User: The target is a CoA binding domain protein from Archaea.

Target sequence: MNIAIIGASIDRERMSNKAVRAYLSKGYTVFPVNPNYEKVEGLKTYKALSDIKEKIDIISVYVNPDIGIKIANEIISKKPVKVYLNPGSERDDIVKKLENNHINVLQTCSIRAIGIDPDKM

Starting minibinder: QRPLTAAERRLYERFQRAYGPDLDLSFKVYDGLQQGRVSEEFPRKVRERLERNGLDDEALVDELAELARAQ

Structure prediction before any mutation:
């Protein structure tokens, strides 16, 4: 399964970095997205979601809602099976826009969703 | 993952509006509430994280502490 992590950080204390490591540990192919970095955890990092040519099954969002609303159309174009809006990234207009375009939106921690305690990453 | 109670959600939403993903603070509050980690230590740890970053929000920390005691 292919997952894009939007707002992936190089800081291993941040949840968005822990998410990269957690999904790798479960055998996912991980696509970090952050315009500020070339690599996260040794993985090629993409400046934008639209730069990923591969099919993306899951999108996990860690960016500020002001950024999240601006990339919502890119998320929709990728046609993921589901989108996680992690705590802090959710906002009603983003949820409504994605759901109106038939995206399954989960407002919860994407790390716990695969059975991992974030405090142990 | 269990949904937050109405009281927990109202408090979480105040943190989320104030801080968004900053410092992972909204995450720590959400996760602590959902996991039932509402001991006396939890509000103190939230306060310490705010203070370490030059922030102060005693009203929200006090509400978190009151919710913790009610459980």

Model: All structures and binding effects discussed here come from computation, not experiment.

User: What does Q16F + Y30W do to the binder?

Model: Predicted affinity decreases. In the starting design, our first reference, binder Q16 on helix 1 hydrogen-bonds to target E90, while Y30 on helix 2 rests against target P87. Phenylalanine cannot make those bonds, and tryptophan needs more room. The variant has no reliable placement, so either could be responsible.

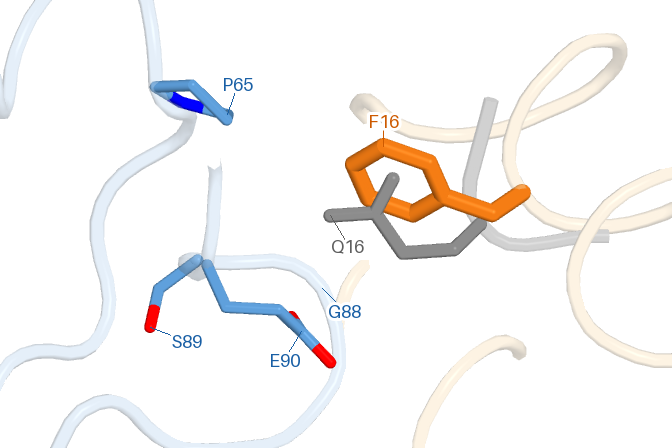
Q16F near target G88, S89 and E90, with the old side chain gray, the new one orange and target residues blue. Throughout, dashed lines are the polar contacts of just the one model drawn; the description keeps to bonds found in a majority of the models.

User: And Q16L + F27L?

Model: This pair is predicted to be damaging, and its binding geometry is uncertain. Binder F27 on helix 2 normally lies against target M15, P87, C109 and P118. Leucine may cover that nonpolar patch less well, but Q16's hydrogen bonds are removed too.

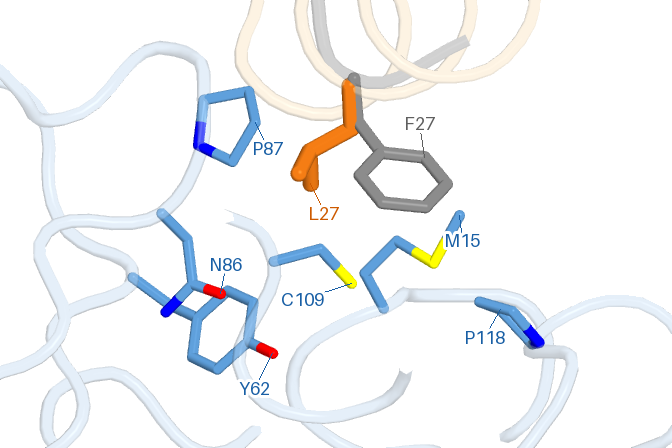
F27L beside target M15, P87, C109 and P118.

User: What about D24E?

Model: Computed binding goes up, making this the reference. Like aspartate, glutamate on helix 2 forms a salt bridge with target R14 and a hydrogen bond to the M15 backbone. Its extra length may let the helix settle differently: binder S26 gains contact with target P87 and binder Y30 with target T108, while binder Y12 and F27 leave P87.

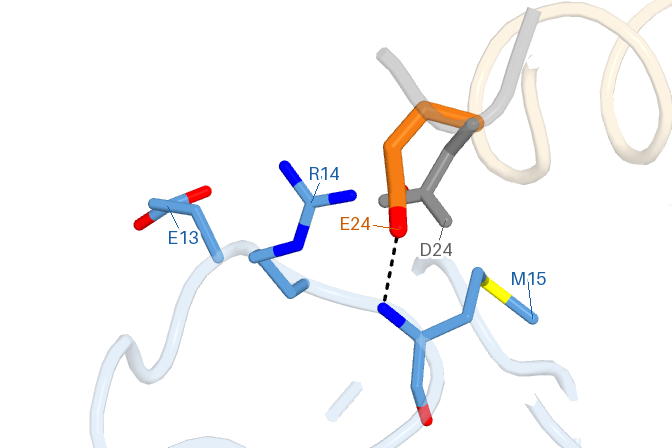
D24E beside target E13, R14 and M15.

User: How does S26I + F27H fare?

Model: It is superior by the score, and both substitutions carry forward. Binder position 26 moves from target P87 to G88, where the absent side chain may leave room for isoleucine's bulk. Binder H27 keeps target M15 and C109, adds N86 and P87, and loses P118. Neither substitution can take sole credit.

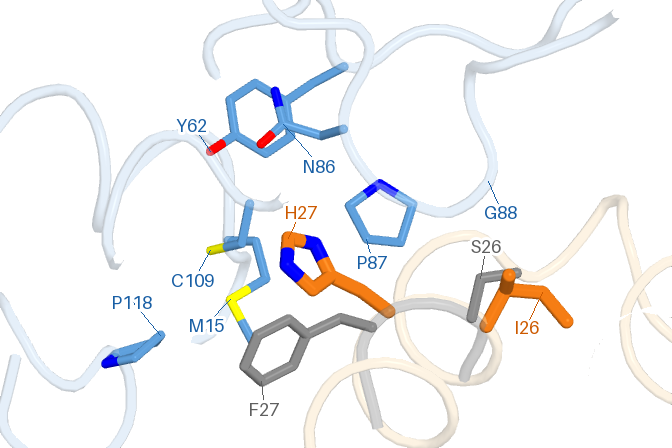
S26I + F27H near target M15, N86, P87, G88 and C109.

User: What happens with Q1M + L23E?

Model: Predicted affinity decreases sharply, leaving no trustworthy pose. In the reference, binder Q1 hydrogen-bonds to target T108 and the C109 backbone, and binder L23 on helix 2 nestles against target V63, N64 and G88. Methionine removes the polar amide, and glutamate brings charge to a snug site; both could hurt.

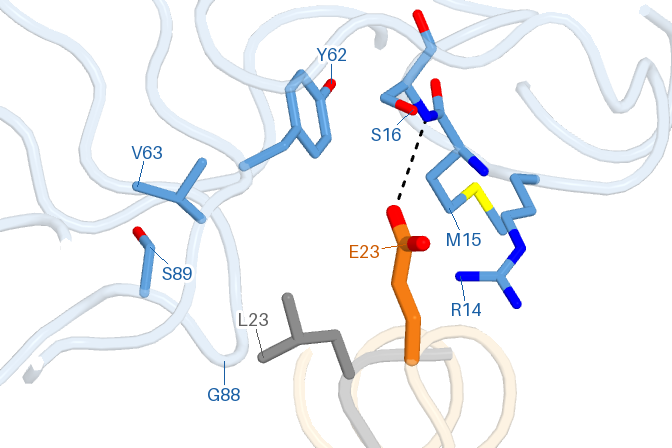
L23E among target Y62, V63, G88 and S89.

User: And E24P + I26T?

Model: This is computed to be strongly unfavorable. Binder P24 still touches target M15 but loses the backbone hydrogen bond and the R14 contact, while binder T26 only grazes target P87 and G88. The binder shifts, and its Q1 loses its hydrogen bonds. Proline may also distort helix 2.

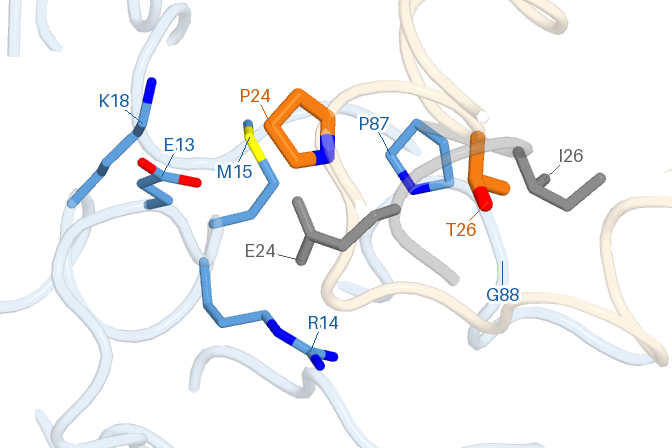
E24P + I26T near target R14, M15, P87 and G88.

User: What does L23D + Q34S do?

Model: Computed binding goes down steeply. The binder repositions, with D23 leaving leucine's site and just brushing target R14 and M15. Binder Q34 had only a faint contact with target R112, and serine has no lasting one. Position 23 gives up more, making it the likelier cause.

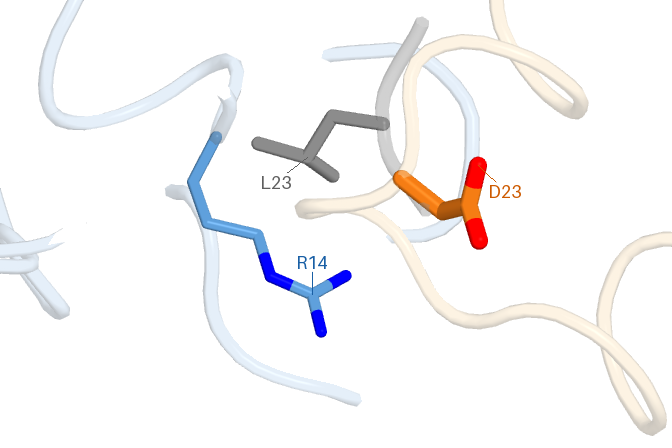
L23D near target R14, with the old binder overlaid on the new pose.

User: How about L23S alone?

Model: It is predicted to be severely damaging, with no dependable placement. Serine is uncharged, so charge is not the whole explanation at this position. Losing leucine's nonpolar bulk against target V63, N64 and G88 appears to be enough.

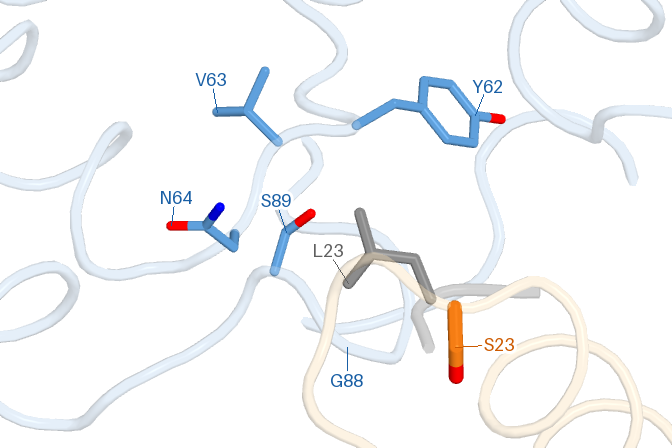
L23S overlaid on the reference pose, near target V63, N64 and G88.

User: And D31P?

Model: It is far inferior by the score, and the pose is unresolved. Binder D31 on helix 2 forms a salt bridge with target R112. Proline removes that charge and lacks the backbone NH that a helix uses, so both the pairing and the fold may suffer.

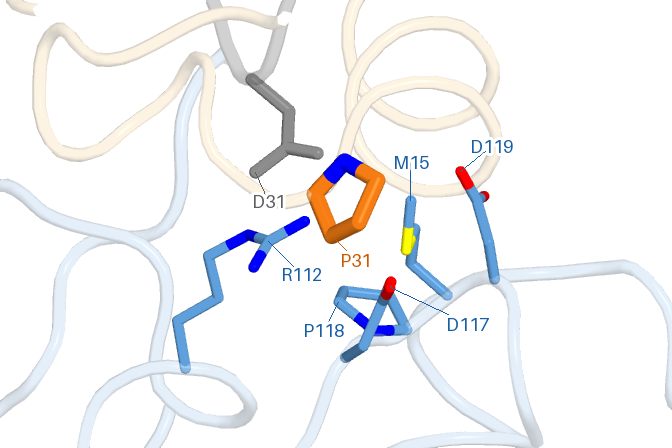
D31P overlaid on the reference pose, near target R112 and D119.

User: What does Q16L do by itself?

Model: It is predicted to be tolerated, and the reference stays. Leucine gives up the hydrogen bond to target E90 and only skims G88, while binder I26 picks up target P87. That bond looks dispensable here, which casts suspicion on F27L in round 2, although the background differs.

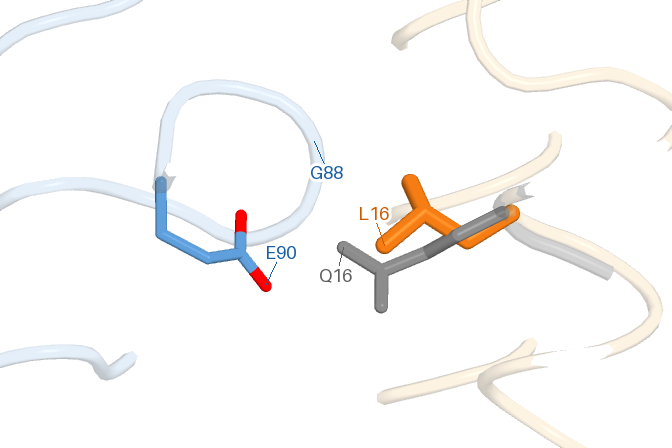
Q16L beside target G88 and E90.

User: What about L23E + D31N?

Model: Predicted affinity decreases greatly, and no convincing pose emerges. Glutamate again replaces the leucine facing target V63 and G88, while neutral asparagine cannot form a salt bridge with target R112. Given the result for L23S, position 23 could account for this alone.

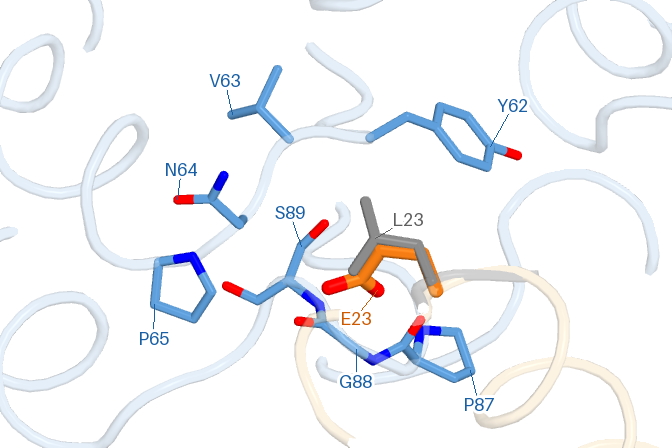
L23E overlaid on the reference pose, near target V63, N64 and G88.

User: And Q1Y?

Model: Computed binding goes down. Tyrosine still touches target T108 but loses the hydrogen bonds to T108 and C109 and the contact with R112. Binder Q35 also loses its hydrogen bond to R112. A slender amide seems to suit this site better than a ring.

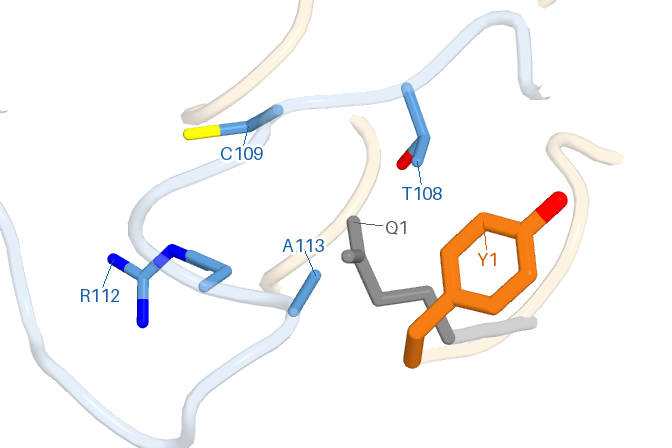
Q1Y beside target T108, C109 and R112.

User: How does Q16K + K28L fare?

Model: The pair is predicted to be advantageous and becomes the reference. Where glutamine offered a hydrogen bond, binder K16 forms a salt bridge with target E90 and also bonds to its backbone. Binder position 28 has no persistent target contact before or after. Charge pairing is the plausible explanation, though this round does not isolate it.

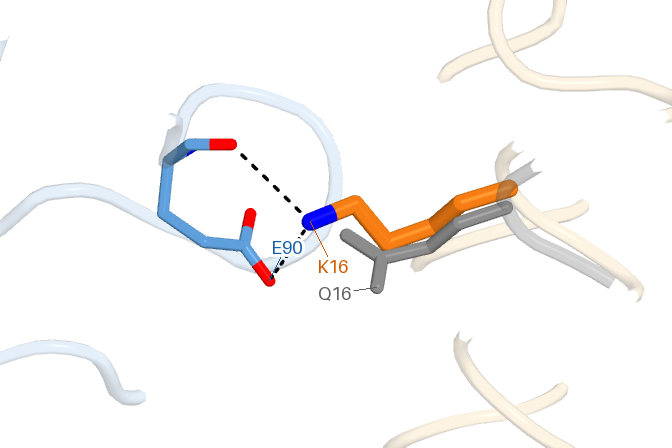
Q16K beside target E90.

User: What about P3A?

Model: Predicted affinity is essentially unchanged, so P3 stays. Neither residue at this loop position near the binder's N-terminus makes sustained contact with the target.

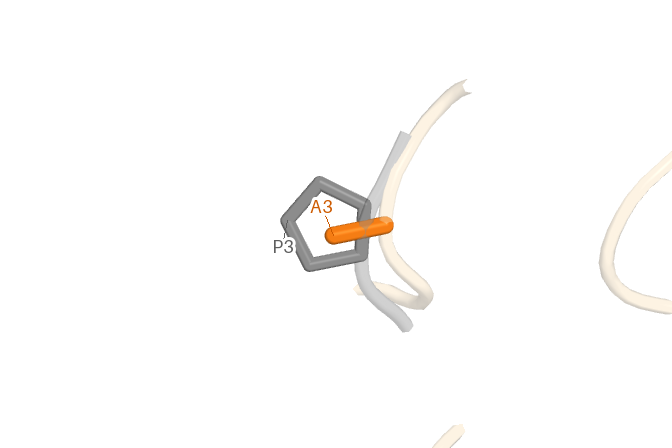
P3A, with no target residue near enough to draw.

User: And L23F + R37Y?

Model: This is computed to be highly unfavorable. Binder F23 abandons leucine's site and barely reaches target R14 and M15, suggesting that the ring fits poorly. As the pose moves, binder K16 loses its salt bridge and E24 its hydrogen bond. In the loop after helix 2, Y37 removes a positive charge near target R112 but makes no stable contact.

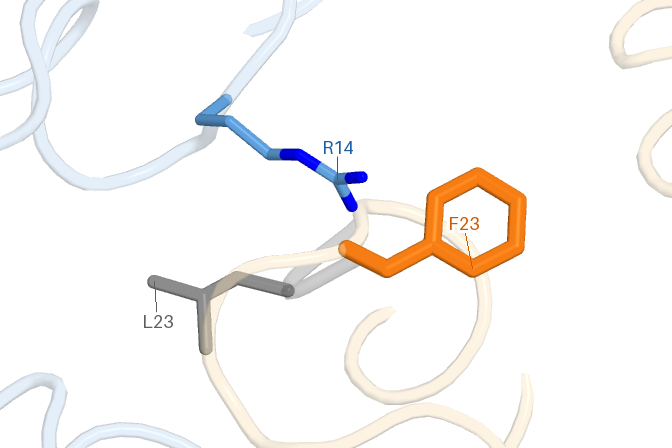
L23F near target R14, with the old binder overlaid on the new pose.

User: What does L23D do on its own?

Model: It is inferior by the score. Aspartate again ends up glancing off target R14 and M15 in a shifted pose. Binder E24 loses its hold on those residues, and binder I26 leaves target G88. L23 thus seems to help seat its neighbors.

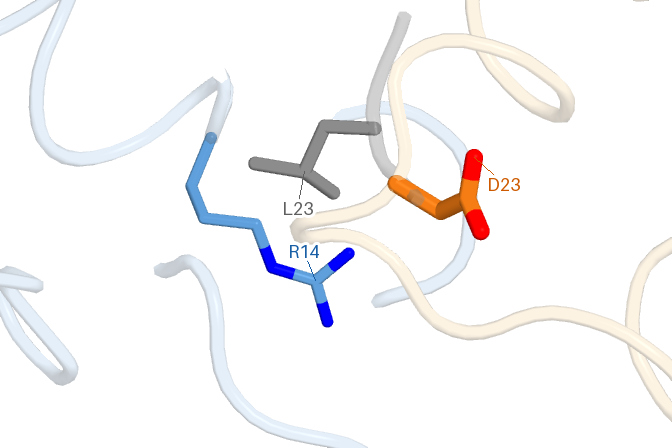
L23D near target R14, with the old binder overlaid on the new pose.

User: How about H27F + L67V?

Model: Predicted affinity increases, and both join the reference. Phenylalanine keeps histidine's contacts with target M15, P87 and C109 and regains P118, consistent with a nonpolar ring suiting this patch. Binder position 67 on helix 4 stays off the interface, though an indirect contribution is possible.

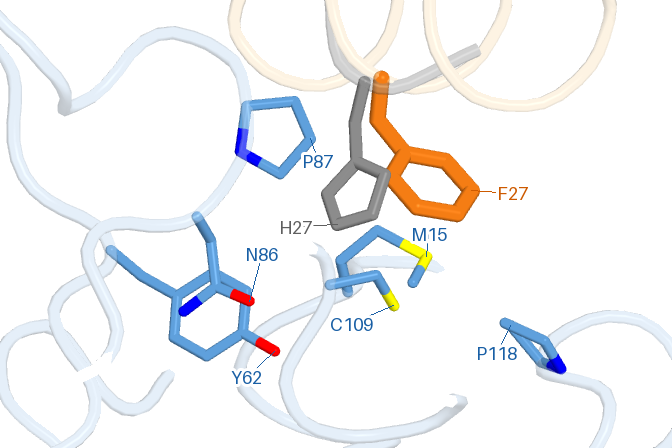
H27F among target M15, P87, C109 and P118.

User: And K16L + E24M?

Model: Computed binding goes down drastically, and the placement becomes unreliable. The binder loses both the lysine paired with target E90 and the carboxylate beside target R14 and M15. Leucine at 16 is tolerated in round 10, which points toward E24M, but there it replaces glutamine rather than lysine.

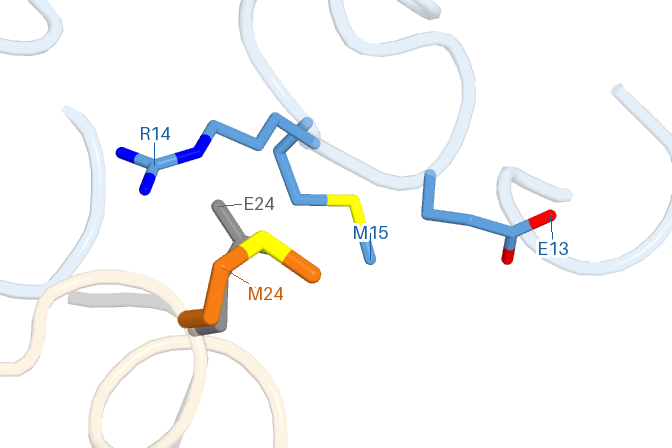
E24M beside target E13, R14 and M15.

User: What does E24D do?

Model: It is predicted to be neutral, so E24 remains. Aspartate keeps the hydrogen bond to the target M15 backbone and forms a salt bridge with R14, but packs less on M15. The contacts do not settle why glutamate's advantage from round 3 is absent here.

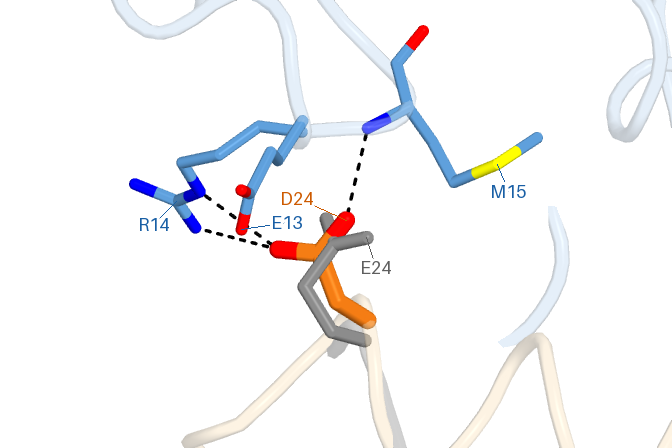
E24D beside target E13, R14 and M15.

User: Which design is best overall?

Model: The reference from round 17, with a confidently modelled interface, is far superior to the start by the score. It carries Q16K + D24E + S26I + K28L + L67V.

Final sequence: QRPLTAAERRLYERFKRAYGPDLELIFLVYDGLQQGRVSEEFPRKVRERLERNGLDDEALVDELAEVARAQ

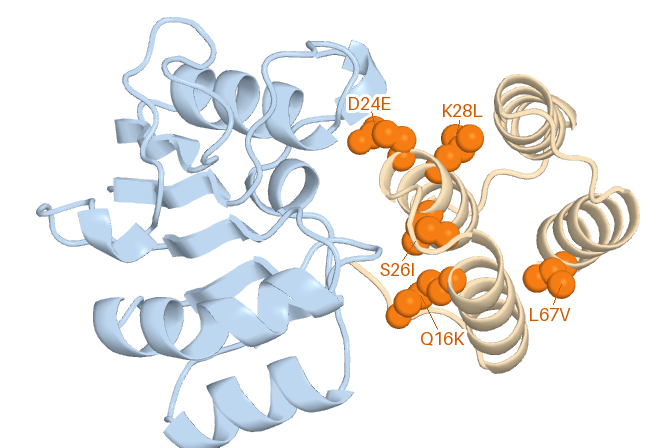
The final complex, with the target pale blue, the binder pale orange and side chains that differ from the start as orange spheres.

User: What does this target want from a binder?

Model: The predictions favor a nonpolar center on binder helix 2: leucine at 23 against target V63 and G88, and phenylalanine at 27 against target M15, P87, C109 and P118. Binder I26 and Y30 extend it over target G88 and P87, though neither is tested alone.

Around that center, they favor matched polar groups on the binder: an acid at 24 for target R14 and the M15 backbone, aspartate at 31 for target R112, lysine at 16 for target E90, and glutamine at 1 for target T108 and C109. Binder Y12 and Q35 add hydrogen bonds but are never varied.

They argue against small polar, acidic or aromatic replacements for L23, proline within helix 2, tyrosine at position 1, and removing the charges at 16 and 24 together.